Mutating an antibody Fv against a DUF86 domain-containing protein

The target is a DUF86 domain-containing protein from Bacteroidota: MKRNLGDRERLLHILEAIENIESFLESIDFDEFIGSKLHRAATERQLEIIGEATAAISDELKAKYAEVEWQPIKRFRNIIVHEYFGISIQILWGVVQKELPILKAQIQQIIKDLN

The starting Fv, with each chain numbered sequentially, is: VH: EVQLVQSGAEVKKPGASVKVSCKASGYDIILSDMYWVRQAPGQGLEWIGEIATFDGETNFNEKFKSRATLTVDTSTSTAYLELSSLRSEDTAVYYCARGHPLEYWGQGTLVTVSS VL: DIQMTQSPSSLSASVGDRVTITCKASQNVYNFLAWFQQKPGKAPKGLIRSASTLQSGVPSRFSGSGSGTDFTLTISSLQPEDFATYYCQQSGSLPWTFGQGTKVEIK

Predicted starting complex, target first:
Amino acid sequence: MKRNLGDRERLLHILEAIENIESFLESIDFDEFIGSKLHRAATERQLEIIGEATAAISDELKAKYAEVEWQPIKRFRNIIVHEYFGISIQILWGVVQKELPILKAQIQQIIKDLN
Amino acid sequence: EVQLVQSGAEVKKPGASVKVSCKASGYDIILSDMYWVRQAPGQGLEWIGEIATFDGETNFNEKFKSRATLTVDTSTSTAYLELSSLRSEDTAVYYCARGHPLEYWGQGTLVTVSS
Amino acid sequence: DIQMTQSPSSLSASVGDRVTITCKASQNVYNFLAWFQQKPGKAPKGLIRSASTLQSGVPSRFSGSGSGTDFTLTISSLQPEDFATYYCQQSGSLPWTFGQGTKVEIK
Repeated sequence: MKRNLGDRERLLHILEAIENIESFLESIDFDEFIGSKLHRAATERQLEIIGEATAAISDELKAKYAEVEWQPIKRFRNIIVHEYFGISIQILWGVVQKELPILKAQIQQIIKDLN
Repeated sequence: EVQLVQSGAEVKKPGASVKVSCKASGYDIILSDMYWVRQAPGQGLEWIGEIATFDGETNFNEKFKSRATLTVDTSTSTAYLELSSLRSEDTAVYYCARGHPLEYWGQGTLVTVSS
Repeated sequence: DIQMTQSPSSLSASVGDRVTITCKASQNVYNFLAWFQQKPGKAPKGLIRSASTLQSGVPSRFSGSGSGTDFTLTISSLQPEDFATYYCQQSGSLPWTFGQGTKVEIK
């Protein structure tokens, strides 16, 4: 119970960051995402927050929920290649469109389990 | 409606500089990056560079990097291209454009460089 | 820089003809390829985005195909207003680059 307070706060930060990305991109398609550094930079900042929070989650909780990708953003941050501008943006878009909904549902379930 | 309105035609001598303006209306200029393209008489299109209008970060075609400056003034919703050390081969119509894949174009600004 | 090579550089055609223009990239640009139409004295107009997606308001006689390095613009039945210069453009890598253009003229 007591050691779950820190993990619970970090899980709530992850959920909030995912929801911020959903809000930023609510009416944005992929072509608009390519042509707007504002939207890409806002999304990347939220992904950094998710990465920091997931890194700070306790080893006990990560072991209990081993199916969760607790370092989803680490490899993305290391792959940005200037020559492949469109592909780097497509990878970022794919993280948002495909990976974040899965993570969101997993985080919501863990928060529910801790209650 | 989205409009990009450029400054009028210019005649310059070799070695001079030119500054072309591009006023955006119908949207908030920080929501979409701005691109610059030129076309010499009877020739094809050449990408000069881009500016992320929300933070001023730029990328240039290497051909122009040492002579071109891109800026934006968000208070007047105006982007600028400045090209220095002009040569006769810089005679061209200069376009601003926004969107991906360059969906909205200005009307073009003819810059003539002659002795 | 990725080189974009269009073929042919020019062509003559009659109203009603099927016209095909090709664009070859020196490196893989995936589907980050657009086609533009330009008439004399005018700014370019977008026709096709993402290799095959028709831009809004563009007649259905225009179509695009291809991926990777080889791309095609097709006009199924040429109309009088289609006599123009056509450009491909890649946006898969910086700097963005254009093909040299294909001028379509009346025969």

Every structure and every effect on binding described here is computed, not measured.

The first candidate carries light-chain G92N and comes out ahead of the starting design in the prediction. Gly92 forms backbone hydrogen bonds with target Phe85 and Gly86. Asn92 keeps the latter and adds side-chain bonds to the backbone of target Gly86 and Ile87, which probably outweigh the lost contact with Phe85. This candidate becomes the reference, the design on which further mutations are made and judged.

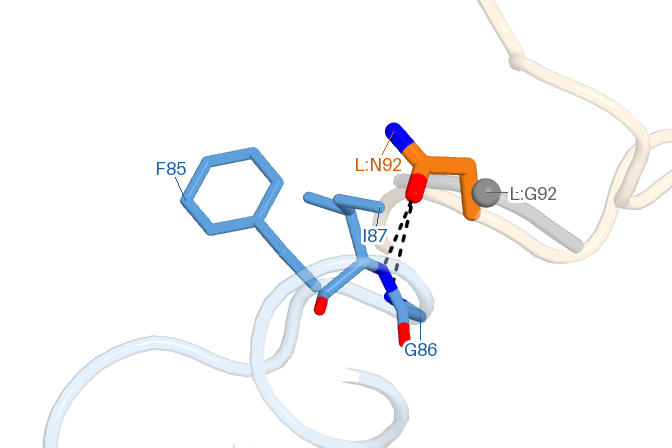
Light-chain G92N beside target Phe85, Gly86 and Ile87, with the old residue gray, the new one orange and the target blue. Here and below, any dashes link polar atoms that lie close in one sampled model; some don't hold up in repeat predictions, and the text doesn't count them.

With light-chain F32W, predicted affinity falls sharply. Phe32 nestles among target Phe30, Ile34, Gly86, Ile87 and Gln90. Tryptophan gains a hydrogen bond to Gln90 but loses Ile87, and the light-chain Asn92 side chain lets go of Gly86. The larger ring seems to fit this mostly nonpolar patch poorly.

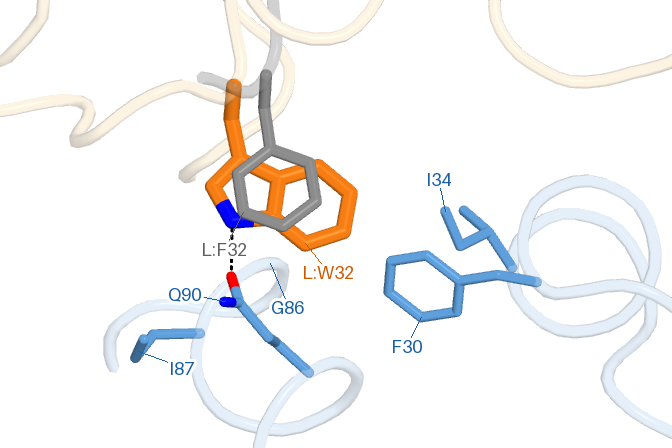
Light-chain F32W among target Phe30, Ile34, Gly86, Ile87 and Gln90.

Heavy-chain F54Y scores above the reference and is kept. Either ring lies against target Lys37 and Leu38, so the local contacts do not explain the gain. The differences appear elsewhere, as light-chain Asn92, Ser93 and Leu94 form hydrogen bonds to the backbone of target Phe85, Glu83 and His82, respectively.

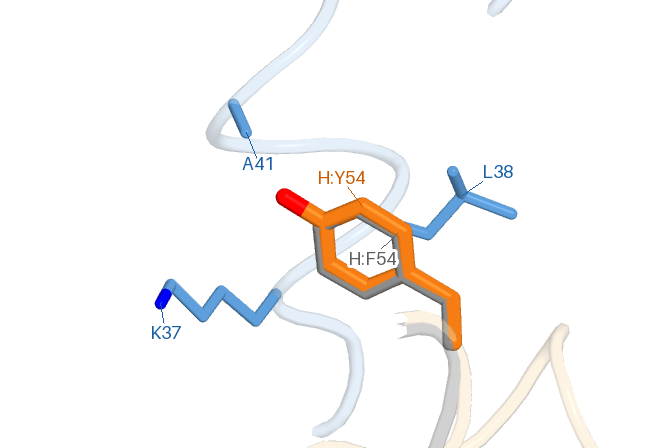
Heavy-chain F54Y beside target Lys37, Leu38 and Ala41.

Light-chain F32Y is much less likely to bind, by the model. Tyrosine hydrogen-bonds to target Gln90 and the Gly86 backbone, but gives up phenylalanine's packing with Ile34 and Ile87. Light-chain Asn92 loses its own side-chain bond to Gly86, suggesting that the hydroxyl competes with an existing partner.

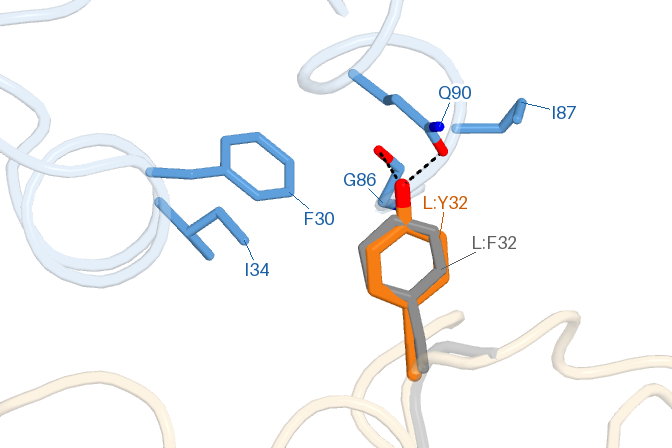
Light-chain F32Y among target Phe30, Ile34, Gly86, Ile87 and Gln90.

Heavy-chain S32A leaves predicted affinity essentially unchanged. Serine and alanine both only graze target Gly35, so the hydroxyl appears to contribute little. The reference keeps serine.

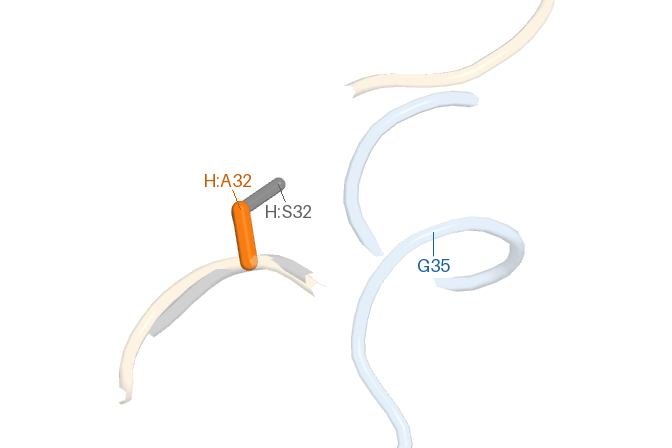
Heavy-chain S32A near target Gly35.

The candidate with light-chain F32L scores far below the reference. Leucine still meets target Gly86 and Ile87 but no longer reaches Phe30, Ile34 or Gln90, and new hydrogen bonds from other light-chain residues do not compensate. Hydrophobic character alone is apparently insufficient: the patch seems to need the breadth of a phenyl ring.

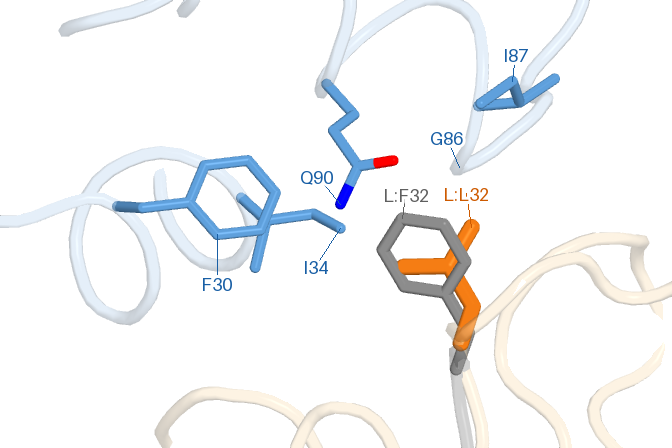
Light-chain F32L among target Phe30, Ile34, Gly86, Ile87 and Gln90.

Heavy-chain L31V+D33E with light-chain F32S+L94P comes out far behind in the prediction. The pose shifts, and although heavy-chain Val31 gains packing with target Leu38 and heavy-chain Glu33 a salt bridge to target Arg40, neither mutated light-chain residue holds a lasting contact. Losing light-chain Phe32 is a plausible cause, but the mutations cannot be separated.

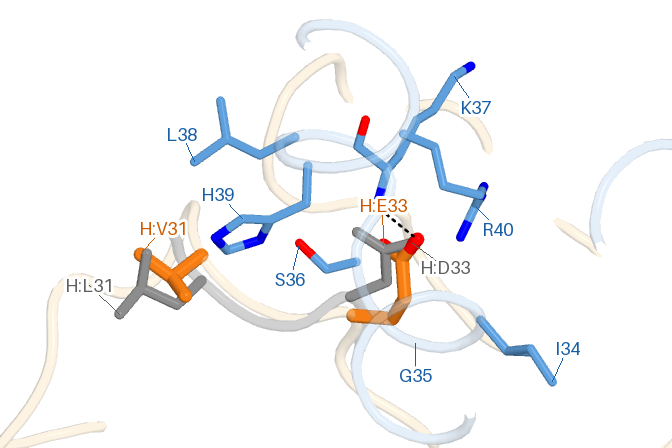
Heavy-chain L31V+D33E along target Ile34 to Arg40.

Heavy-chain Y35F brings a steep fall in predicted affinity. Tyr35 only brushes target Ile34 and Gly35, and phenylalanine makes no stable contact, while light-chain bonds to target His82 and Glu83 disappear. So small a local change does not explain the size of the fall; the hydroxyl may help support the antibody's own structure.

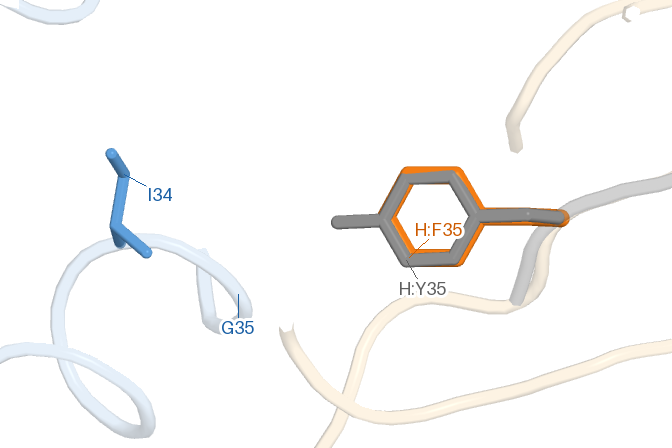
Heavy-chain Y35F near target Ile34 and Gly35.

Heavy-chain H100V scores below the reference. Histidine rests against target Asp31 and Ile34 and hydrogen-bonds to Asp31, whereas valine retains only Ile34. The loss of that polar partner may contribute, as may the loss of light-chain bonds to the backbone of target His82, Glu83 and Phe85.

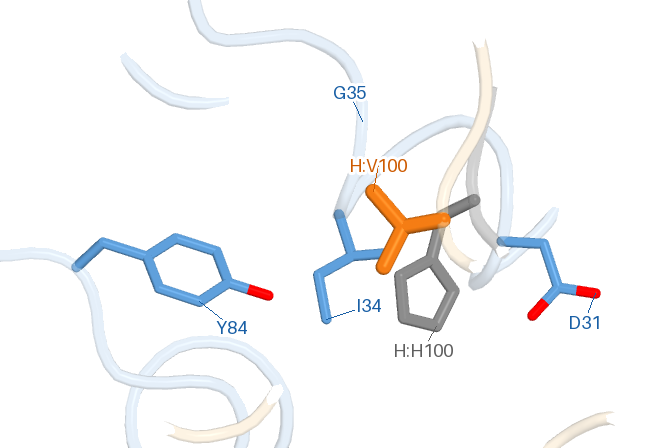
Heavy-chain H100V with target Asp31, Ile34, Gly35 and Tyr84.

Combining heavy-chain S32Y+Y54D+P101H with light-chain F32S makes the Fv far less likely to bind, by the model. No reliable placement emerges, so the new contacts are unknown. The candidate removes rings that cover target Lys37 and Leu38 and the patch around target Ile87, which may undermine both areas at once.

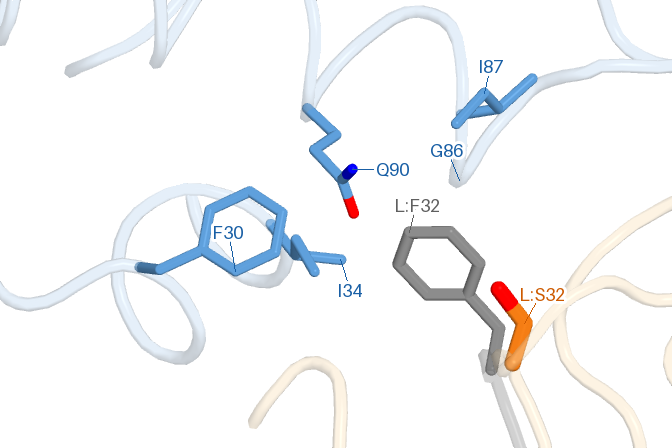
Light-chain F32S, overlaid on the reference pose, with target Phe30, Ile34, Gly86, Ile87 and Gln90.

Light-chain L94P comes out behind in the prediction. Leu94 lies against target His82 and Phe85 and shares a backbone hydrogen bond with His82. Proline contacts target Tyr84 and Phe85 instead, and that bond vanishes along with neighboring ones. Proline lacks a backbone NH and restricts loop shape, either of which could account for this.

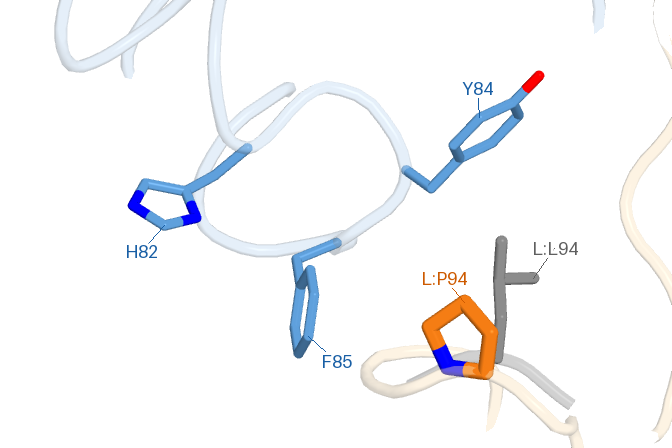
Light-chain L94P beside target His82, Tyr84 and Phe85.

With heavy-chain L31R+S32H+A52F+P101S, predicted affinity rises, and all four mutations enter the reference. Arg31 preserves leucine's backbone bond to target Ser36 while adding a salt bridge to target Glu32 and packing with Leu38. His32, replacing a marginal serine, hydrogen-bonds to the same glutamate. Phe52 contacts target Lys37 as alanine does, and Ser101 has no persistent partner. Elsewhere, heavy-chain Asp33 gains a salt bridge to target Arg40, and heavy-chain His100 loses its bond to target Asp31. Engaging the acidic Glu32 is a reasonable explanation, though no single mutation can take the credit.

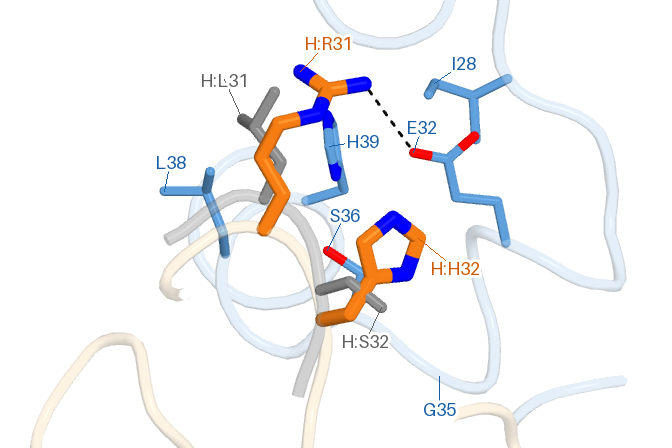
Heavy-chain L31R+S32H with target Glu32, Gly35, Ser36 and Leu38.

Heavy-chain R31A+D33E with light-chain Y30L+N92Y scores far below this new reference. Heavy-chain Ala31 loses target Glu32 and Leu38, while Glu33 preserves the aspartate's contacts. Light-chain Leu30 loses target Ile87, and Tyr92 makes none of the asparagine's hydrogen bonds. The pose shifts and light-chain Phe32 sheds some packing, so the damage is probably shared.

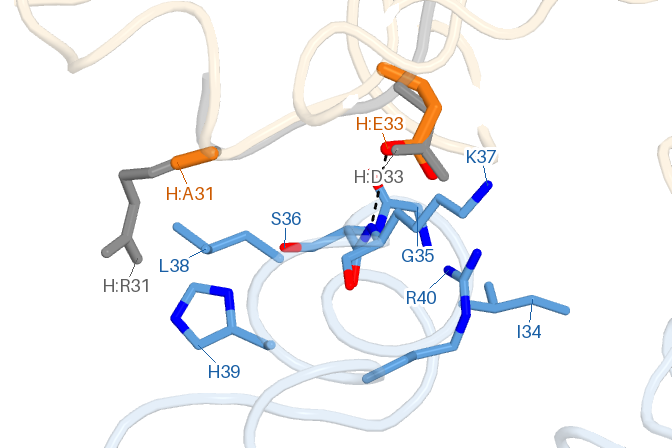
Heavy-chain R31A+D33E along target Ile34 to Arg40.

Heavy-chain Y54L is less likely to bind, by the model. Tyr54 at this stage contacts only target Leu38, while leucine touches Lys37 as well, so the contacts do not explain the result. The position may prefer the shape or hydroxyl of tyrosine.

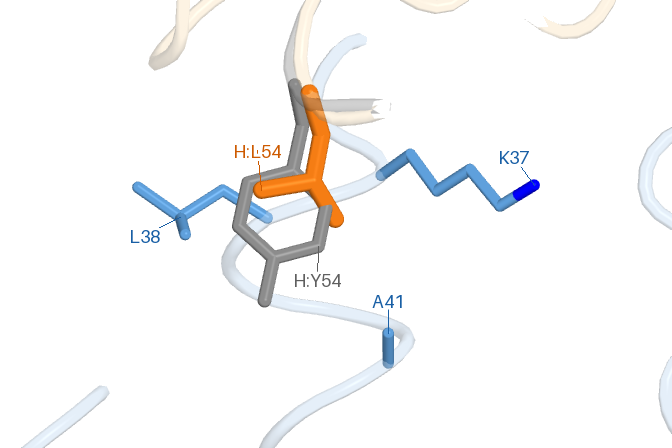
Heavy-chain Y54L beside target Lys37, Leu38 and Ala41.

For heavy-chain F52Y+Y54Q+D55F with light-chain L94R, predicted affinity falls a long way, and the complex cannot be modelled with confidence. In the reference, heavy-chain Phe52 and Asp55 meet target Lys37, the aspartate through a salt bridge, while heavy-chain Tyr54 covers Leu38. Removing both that charge and the ring at 54 may be responsible.

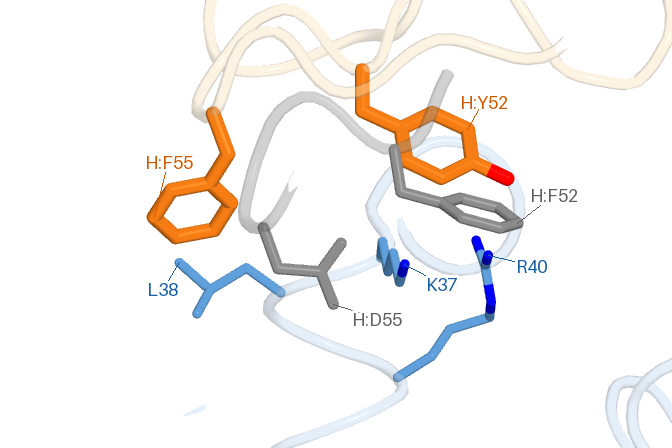
Heavy-chain F52Y+D55F with target Lys37, Leu38 and Arg40.

Heavy-chain D33A+F52Y with light-chain F32Y+L94Y comes out far behind in the prediction, again without a trustworthy pose. Alanine cannot reproduce the side-chain bonds from heavy-chain Asp33 to target Ser36, Lys37 and Arg40. However, light-chain F32Y is already costly alone, so the aspartate's share remains uncertain.

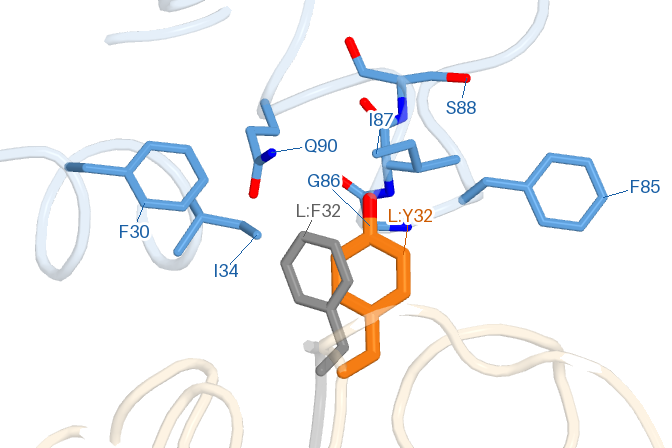
Light-chain F32Y, overlaid on the reference pose, with target Phe30, Ile34, Gly86, Ile87 and Gln90.

The best design therefore carries heavy-chain L31R+S32H+A52F+F54Y+P101S and light-chain G92N. Its predicted affinity is far above that of the start, and its interface is modelled with confidence. Its sequence is: VH: EVQLVQSGAEVKKPGASVKVSCKASGYDIIRHDMYWVRQAPGQGLEWIGEIFTYDGETNFNEKFKSRATLTVDTSTSTAYLELSSLRSEDTAVYYCARGHSLEYWGQGTLVTVSS VL: DIQMTQSPSSLSASVGDRVTITCKASQNVYNFLAWFQQKPGKAPKGLIRSASTLQSGVPSRFSGSGSGTDFTLTISSLQPEDFATYYCQQSNSLPWTFGQGTKVEIK

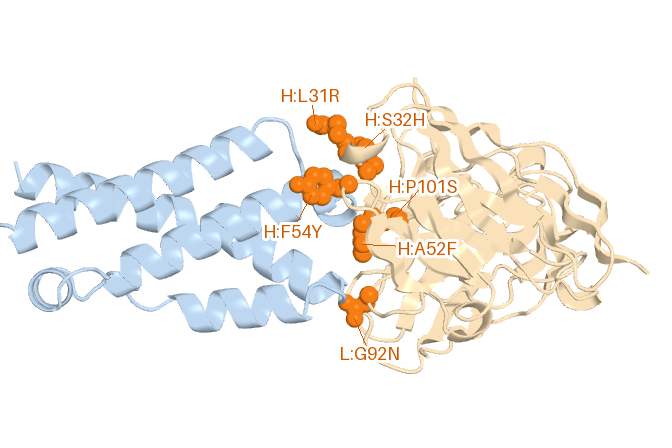
The final complex, with the target pale blue, the Fv pale orange and the side chains that differ from the start as orange spheres.

The predictions favor a binder that holds two areas of this target. At the largely nonpolar patch of target Phe30, Ile34, Gly86 and Ile87, they favor phenylalanine at light-chain 32, where tryptophan, tyrosine and leucine all do much worse, even when they add hydrogen bonds. Beside it, asparagine at light-chain 92 offers a compact amide to the exposed target backbone.

Along target Glu32 to Arg40, the favored design pairs complementary charges with aromatic packing. Heavy-chain Arg31 and His32 face target Glu32, heavy-chain Asp33 and Asp55 pair with target Arg40 and Lys37, and heavy-chain Phe52 and Tyr54 cover target Lys37 and Leu38. Of these choices, only Tyr54 is supported by single mutations. The predictions also favor keeping heavy-chain Tyr35, despite its faint contact, and avoiding valine in place of heavy-chain His100 or proline at light-chain 94.